A phenylalanine flanked by a histidine and an arginine sits at the heart of a ring-rich loop in our target, a Knr4/Smi1-like domain-containing protein from Virgisporangium. We follow a 66-residue minibinder as it is mutated against this surface. Nothing here was measured: the structures are computed, and every verdict on binding is inferred from them.

Target sequence: MADSDIRPYGRLDPGRLAMLETGLGRTLPPVYRAWLGATNGAYIVGEHGIPGCPFVLFEERPLFGVHQHFRPFDLFAADALYRRPWLSTDHLVFAAPSGGLLVVRVSPPAADAIFFLPEDAMTGQPGAAADAVRERHLVPLADDINDFGHQLRTLVTA

Starting binder: MKLTKEQKKERFKNRVIRTGRKDFIKHLKRDGIKIDEKDKAKVDKLQSKFLDLFLEEQPGFLDNEN

The predicted pose of the binder on its target:
């Protein structure tokens, strides 16, 4: 993930990463965990997406990290706000772009895989049965967060 | 046109404040912080304060923004 418009916040202290896992009650899958440790999420300059997918990332819709001072960019806060209403603990929301949610699978099988939840599927009441229905709408995007990052393209035409 | 460091910071903060106000308020409510949602000036001032702290944790990440 070397695009100058996708800007990591910086290395994440291992102690703070472990505290995130404790707070979530979940161990992160290994490729995502390594990426998060190296980047602590990423700020997005200009509109980015994957061709054929309806989501758009931009400055106010970044890739989340551990940011206790600014909850809108914070993974733990995003779990409470975005995951709990729609998805089981098998997934972690790592971004909330326009068009839906971006999630990484925490649980086997396919731990580390990246999915997109379309906003059309963000309906119904919280609960395990409804989570299972919504999770059938997840669109596979990538094998892991690094592959996902390599697929992102600037959407603004010069 | 090149922006100064302060201009880059203000542009970043204003952009986040303008489009992220709704989500920021949701987070305040979950944290138990009472605020008058209709008083946008106070909400924006609070968000600006938190963004300053956020930026202090990532010095220089705005340096390449134009």
């Amino acid at each position: 993930m070397a695009d100058s418009d996708i800007r990591p916040y910086g290395r994440l202290d291992p102690g703070r990463l472990a505290m995130l896992e404790t707070g979530l009650g979940r161990t992160l899958p290994p490729v995502y965990r390594a990426w998060l440790g190296a980047t602590n999420g990423a700020y997005i300059v200009g509109e980015h997406g994957i061709p054929g997918c309806p989501f758009v990332l931009f400055e106010e819709r970044p890739l989340f990290g551990v940011h206790q001072h600014f909850r809108p960019f914070d993974l733990f806060a995003a779990d409470a706000l975005y995951r709990r209403p729609w998805l089981s603990t098998d997934h972690l929301v790592f971004a909330a772009p326009s068009g839906g949610l971006l999630v990484v699978r925490v649980s086997p099988p396919a731990a580390d895989a990246i999915f997109f939840l379309p906003e059309d599927a963000m309906t119904g009441q919280p609960g395990a049965a409804a989570d299972a229905v919504r999770e059938r709408h997840l669109v596979p995007l990538a094998d892991d967060i690094n592959d996902f990052g390599h697929q992102l393209r600037t959407l603004v035409t010069a | 046109m090149k922006l100064t460091k302060e201009q880059k910071k203000e542009r970043f903060k204003n952009r986040v404040i303008r489009t992220g106000r709704k989500d920021f308020i949701k987070h305040l409510k979950r944290d138990g912080i009472k605020i008058d949602e209709k008083d946008k000036a106070k909400v924006d001032k609070l968000q600006s304060k938190f963004l300053d702290l956020f930026l202090e944790e990532q010095p220089g990440f705005l340096d390449n923004e134009n």

Each variant is built from, and compared with, the best design so far, called the reference. Mutations are always in the binder. The first reference is the starting design, which the prediction cannot place on the target with confidence.

R30I/F61I puts isoleucine in place of an arginine in the binder's first helix and a loop phenylalanine, neither with established contacts. Would predicted binding be unaffected?

Result: Yes, essentially unaffected, and the reference stays. Ile61 rests against target Arg7 and Tyr43, while Ile30 finds no lasting partner. That patch of contact is apparently too little to help.

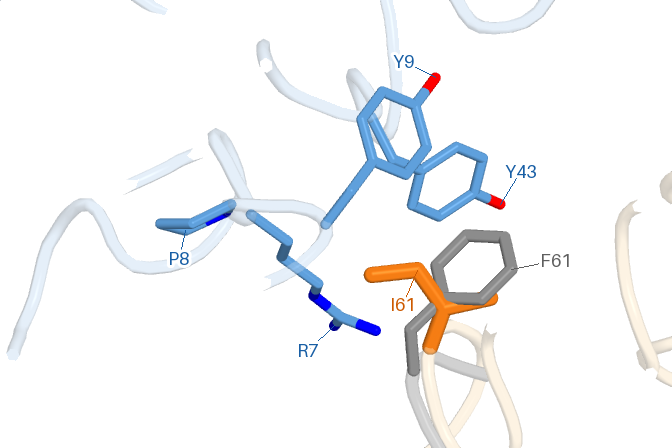
F61I beside target Arg7, Pro8, Tyr9 and Tyr43, with the old side chain gray, the new one orange and target residues blue. These views use one predicted model apiece and draw its polar contacts as dashes; some don't hold up in repeat predictions, and the text doesn't count them.

L51A shortens a second-helix leucine whose partners are likewise unknown. Is it a predicted upgrade over the reference?

Result: No, it's a downgrade, and it is dropped. Neither design is reliably placed, so contacts cannot explain this, though losing nonpolar bulk could cost packing.

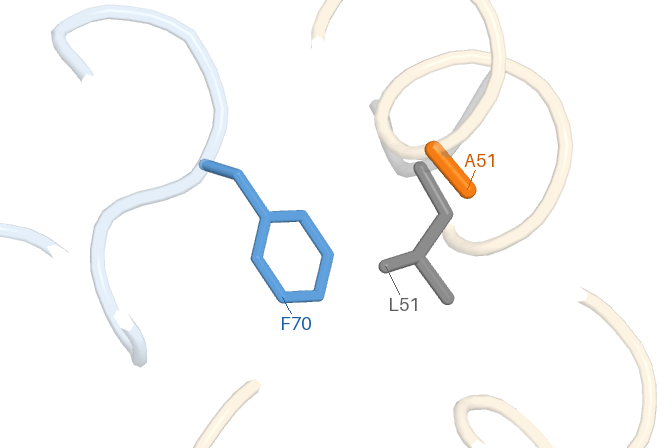
L51A near target Phe70.

D23E/E57D lengthens an acidic side chain in the first helix and shortens one in the second, again with no known contacts to lose. Is this variant predicted to be the better binder?

Result: Yes, far better, and it becomes the reference. Glu23 forms a salt bridge with target Arg61 and a hydrogen bond to target Tyr82, while Asp57 only grazes target Gln68 and His69. Glutamate's longer reach may help anchor the helix, but the gain belongs to the pair.

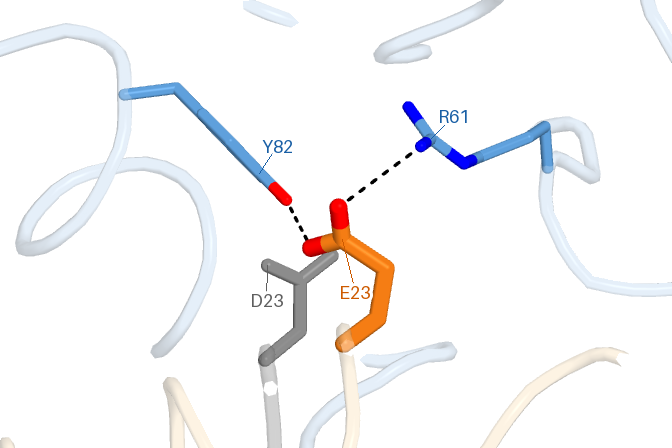
D23E with target Arg61 and Tyr82.

E23D/H27F shortens that glutamate again and replaces His27, a first-helix residue lying against target Arg71, Pro72, Ala77 and Leu81. Does it reduce predicted binding?

Result: Yes, it reduces it, so the reference stands. Asp23 keeps the salt bridge but loses the bond to target Tyr82, and Phe27 has the same neighbours as the histidine. Either mutation could be responsible.

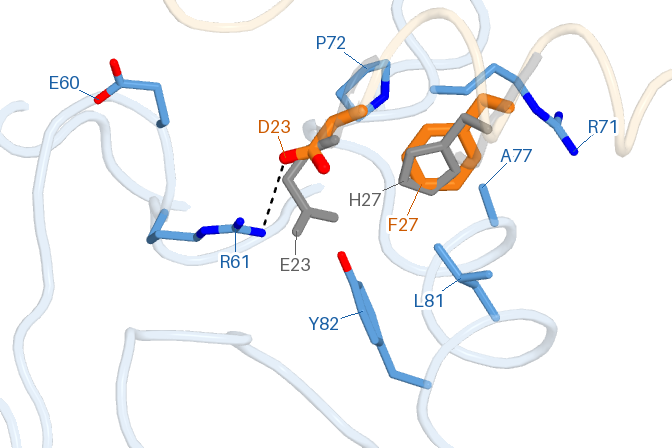
E23D/H27F among target Arg61, Arg71, Pro72, Ala77, Leu81 and Tyr82.

H27F alone changes only the ring facing target Arg71, Pro72, Ala77 and Leu81. Is it true that this leaves predicted binding unaffected?

Result: No, binding is expected to drop, and His27 stays. Phenylalanine keeps those partners, while binder Val16 loses touch with target Tyr43. The smaller, more polar histidine may sit more comfortably in this partly charged niche.

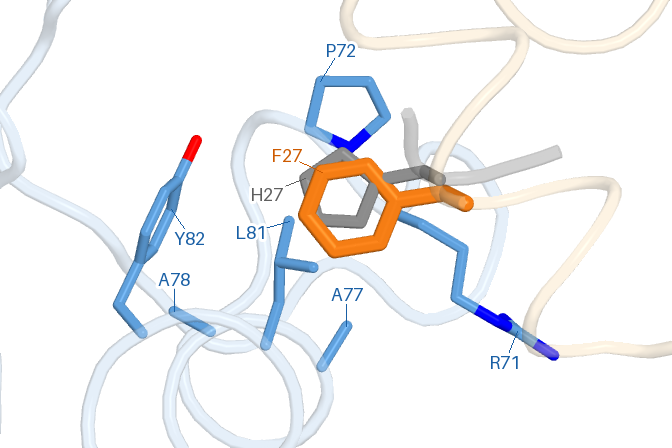
H27F facing target Arg71, Pro72, Ala77 and Leu81.

D31E/D57E lengthens two aspartates: Asp31, in the first helix, which lies against target Arg71 in a salt bridge, and Asp57, which brushes target Gln68 and His69. Is it an upgrade in the prediction?

Result: No, it's a sideways move and is not kept. Glu31 preserves the bridge. Glu57 pairs with target Arg16 and both packs against and hydrogen-bonds to target His69. Exposed polar contacts often gain little over contact with water, which may be why these bring no net benefit.

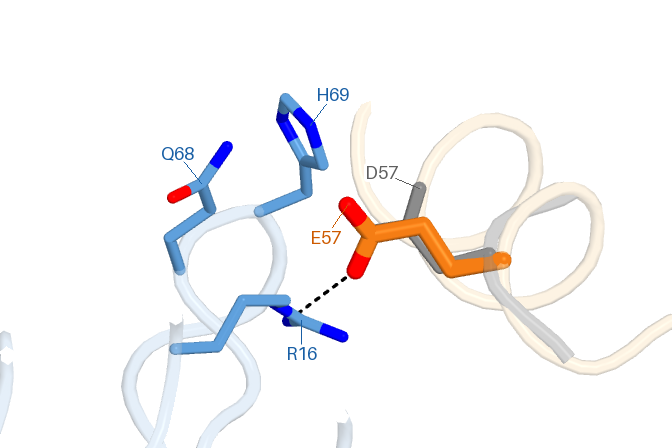
D57E with target Arg16, Gln68 and His69.

T19H/K26M alters two first-helix residues: Thr19 touches and hydrogen-bonds to target Glu60, and Lys26 just reaches target Leu81. Is this the better binder by prediction?

Result: No, it is predicted comparable, and the reference holds. His19 touches target Glu60 without the hydrogen bond. Met26 settles against target Leu81, as binder Arg30 leaves it. Gains and losses plausibly cancel.

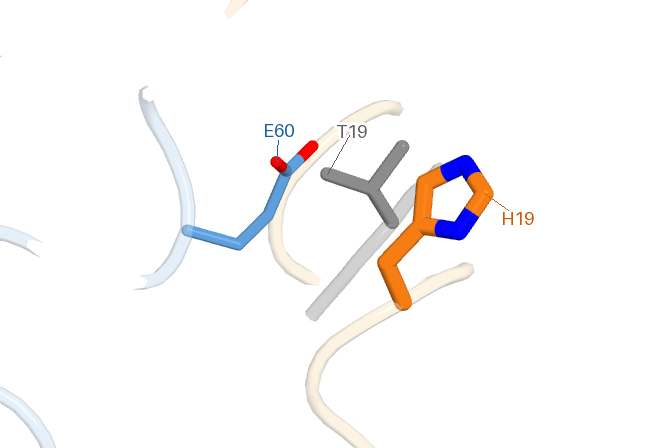
T19H beside target Glu60.

F24M/D57Y replaces the first-helix ring resting on target Phe70 and Pro72, and puts a bulky tyrosine where Asp57 skims target Gln68 and His69. Does it weaken modelled binding?

Result: Yes, greatly, and it is discarded. The binder no longer has a dependable position. Flexible methionine may be a poor substitute for a flat ring, or tyrosine may crowd the target loop; this variant cannot tell us which.

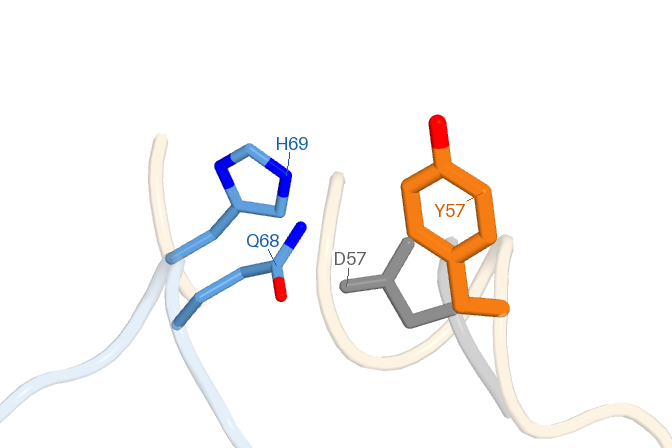
D57Y near target Gln68 and His69.

F24Y adds a hydroxyl to that same ring on target Phe70 and Pro72. Would the predicted binding stay as it is?

Result: No, it is predicted to rise, and this becomes the reference. Tyr24 keeps both partners, so the aromatic packing survives, but no new bond explains the gain. Binder Arg15 moves away from the like-charged target Arg7, although that also happened in variants that did not improve.

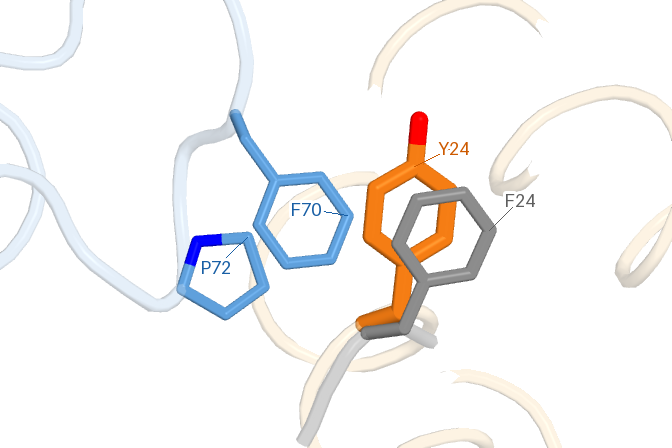
F24Y against target Phe70 and Pro72.

H27F/D57E changes the histidine against target Arg71, Pro72, Ala77 and Leu81, along with the aspartate at the edge of target Gln68 and His69. Is it a computed upgrade?

Result: No, it's a large downgrade and is set aside. Phe27 now reaches target Tyr82 too, and Glu57 again engages target Arg16 and His69. The contacts do not explain the fall, and they show that a busier interface need not be a better one.

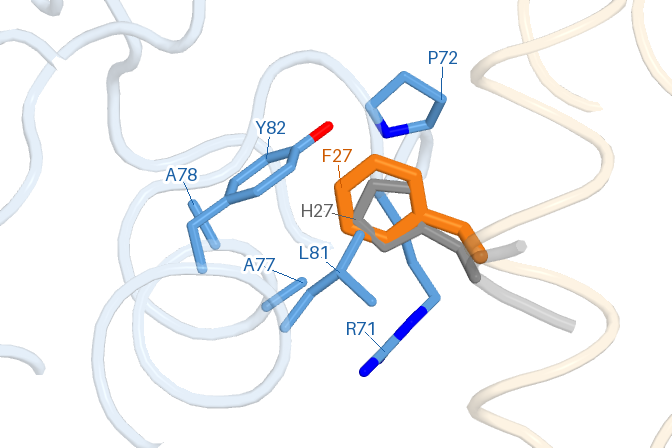
H27F with target Arg71, Pro72, Ala77, Leu81 and Tyr82.

H27F by itself, now alongside Tyr24, replaces the same histidine in its niche between target Arg71 and Leu81. Is this variant predicted to bind better?

Result: No, it is predicted worse, and His27 remains. Phe27 adds target Tyr82, which binder Glu23 also leans on. Meanwhile binder Arg30 loses its hydrogen bond to the backbone of target Ala80 and its contact with target Leu81. The larger ring may disturb its neighbours.

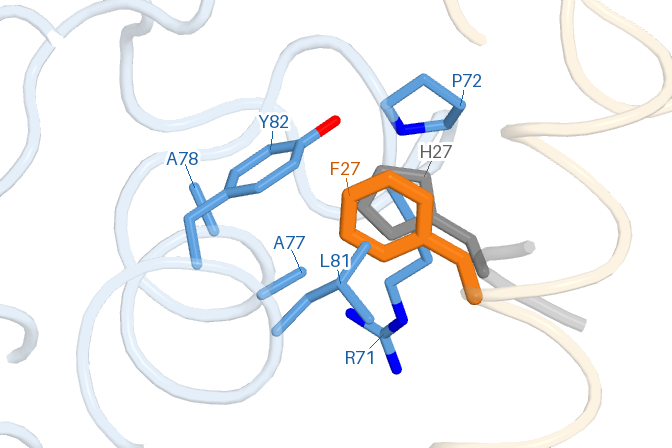
H27F amid target Arg71, Pro72, Ala77, Leu81 and Tyr82.

Q58L makes a binder loop residue nonpolar where the glutamine lightly touches target Tyr9, Asn40 and His67. Does it reduce expected binding?

Result: No, predicted binding holds, and the reference is unchanged. Leu58 packs against the rings of target Tyr9 and His67, while binder Asp31 loses its packing on target Arg71. The position seems to accept either polar or nonpolar chemistry.

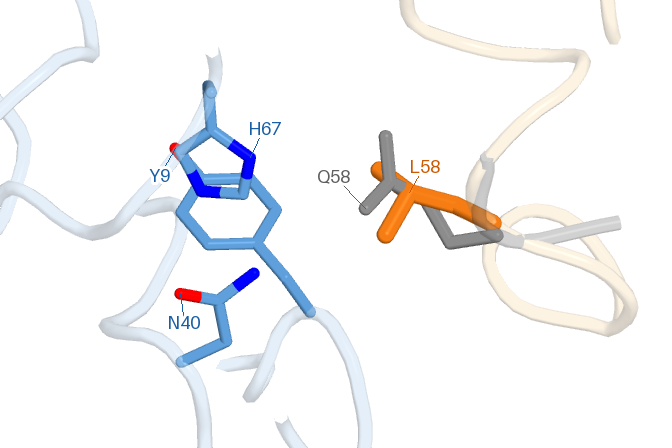
Q58L near target Tyr9, Asn40 and His67.

E23D/H27F, on the Tyr24 reference, alters the glutamate bonded to target Arg61 and Tyr82 and the histidine between target Arg71 and Leu81. Is it true that modelled binding is unaffected?

Result: No, it drops steeply, and the pair is rejected. Asp23 retains only its salt bridge, and Phe27 extends to target Tyr82. Binder Arg30 shifts from target Leu81 to Ala80, binder Gln47 leaves target Phe70, and binder Asp57 gains a hydrogen bond to target His69. The fall exceeds that of H27F alone, suggesting that the shorter acid adds a cost in this setting.

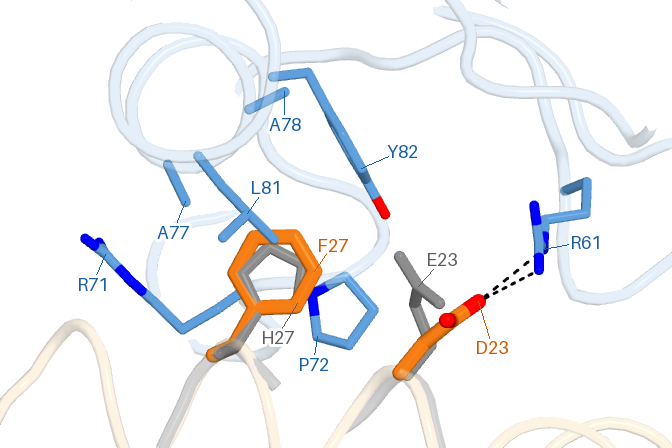
E23D/H27F with target Arg61, Arg71, Pro72, Leu81 and Tyr82.

D31G removes the side chain that lies against target Arg71 and pairs with its charge. Is it a predicted upgrade?

Result: No, it's a severe downgrade, and Asp31 stays. The binder's placement becomes uncertain. Losing the salt bridge is a likely cause, though glycine may also loosen the helix.

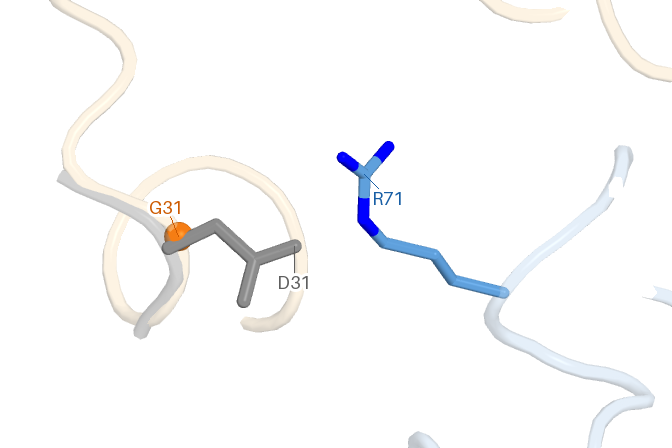
D31G overlaid on the reference pose, beside target Arg71.

E23Y/D31L exchanges two acids for uncharged side chains: Glu23, which engages target Arg61 and Tyr82, and Asp31, the partner of target Arg71. Is this the better binder in the model?

Result: No, it is predicted far worse and is abandoned. No trustworthy pose emerges. Neither replacement can pair with an arginine, which probably matters, but their separate effects are unknown.

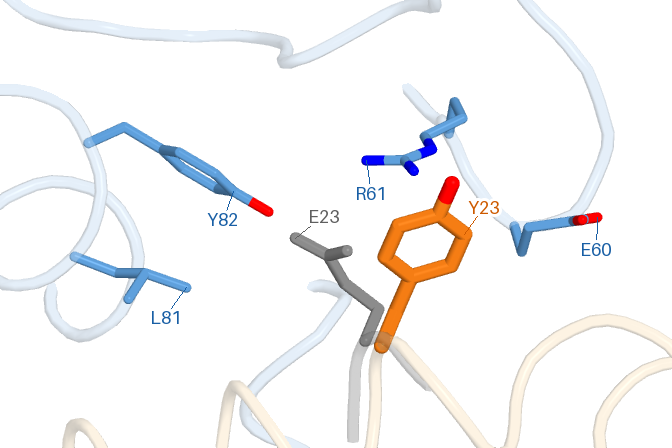
E23Y overlaid on the reference pose, near target Glu60, Arg61, Leu81 and Tyr82.

E23D/F61L shortens the glutamate bonded to target Arg61 and Tyr82, and trims the binder loop's Phe61, which rests on target Tyr9 and Tyr43. Does it reduce predicted binding?

Result: No, it increases it, and this becomes the reference. Asp23 gives up the salt bridge but hydrogen-bonds to target Tyr82 and touches target Leu81. Leu61 keeps both tyrosines and adds a backbone hydrogen bond to target Arg7. Binder Phe12 gains target Glu59 and Phe73, and binder Arg15 moves from target Glu59 to Glu60, while binder Thr19 loses its hydrogen bond and Asp31 some packing. The smaller leucine may let the binder settle differently, but neither mutation can be credited alone.

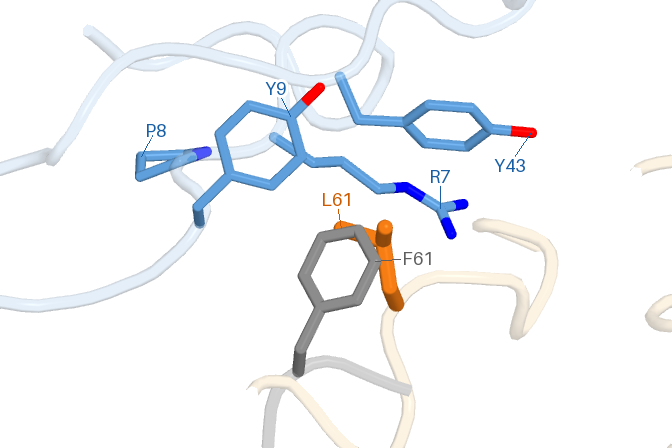
F61L with target Arg7, Pro8, Tyr9 and Tyr43.

H27F, now with Asp23 and Leu61 present, replaces the histidine that still touches target Arg71, Pro72, Ala77 and Leu81. Would this leave predicted binding unaffected?

Result: Yes, essentially unaffected, so His27 is retained. Phe27 again adds target Tyr82, with no other contacts changing. Its cost evidently depends on the surrounding residues, perhaps because this arrangement accommodates the ring more easily.

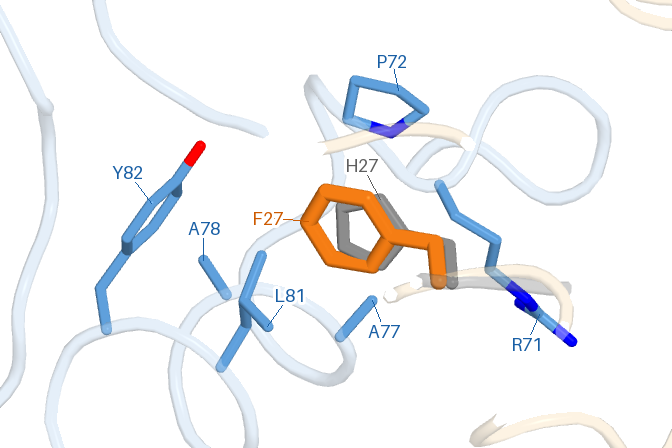
H27F next to target Arg71, Pro72, Ala77, Leu81 and Tyr82.

The best design overall is therefore the E23D/F61L variant. It differs from the start by F24Y/E57D/F61L, since position 23 has returned to aspartate. It is predicted to bind far better than the start, with a confidently modelled interface.

Final binder: MKLTKEQKKERFKNRVIRTGRKDYIKHLKRDGIKIDEKDKAKVDKLQSKFLDLFLEDQPGLLDNEN

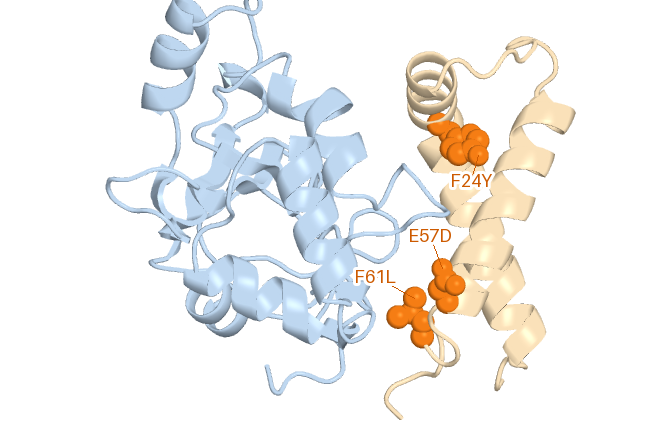
The final complex, with the target pale blue, the binder pale orange and side chains that differ from the start as orange spheres.

For this target, the predictions favor nonpolar cover over the loop around its Phe70. An aromatic ring at binder position 24, with tyrosine ahead of phenylalanine, rests on target Phe70 and Pro72. Binder Val16, Leu51 and Phe54 also surround that phenylalanine, and binder Phe12 reaches target Tyr43 and Phe73, though of these only Leu51 was varied. Leucine at binder position 61 suits target Tyr9 and Tyr43, at least in company with Asp23.

Around this core, the predictions favor polar partners. Binder position 31 wants an acid for target Arg71, and position 23 an acid able to hydrogen-bond to target Tyr82, its best length depending on the rest of the design. Histidine is the safer choice at binder position 27, where phenylalanine was costly or at best neutral. Binder positions 19, 26 and 58 appear tolerant, and aspartate suffices at 57. The changes to avoid are removing the acid at 31, shrinking Leu51, and combining methionine at 24 with tyrosine at 57.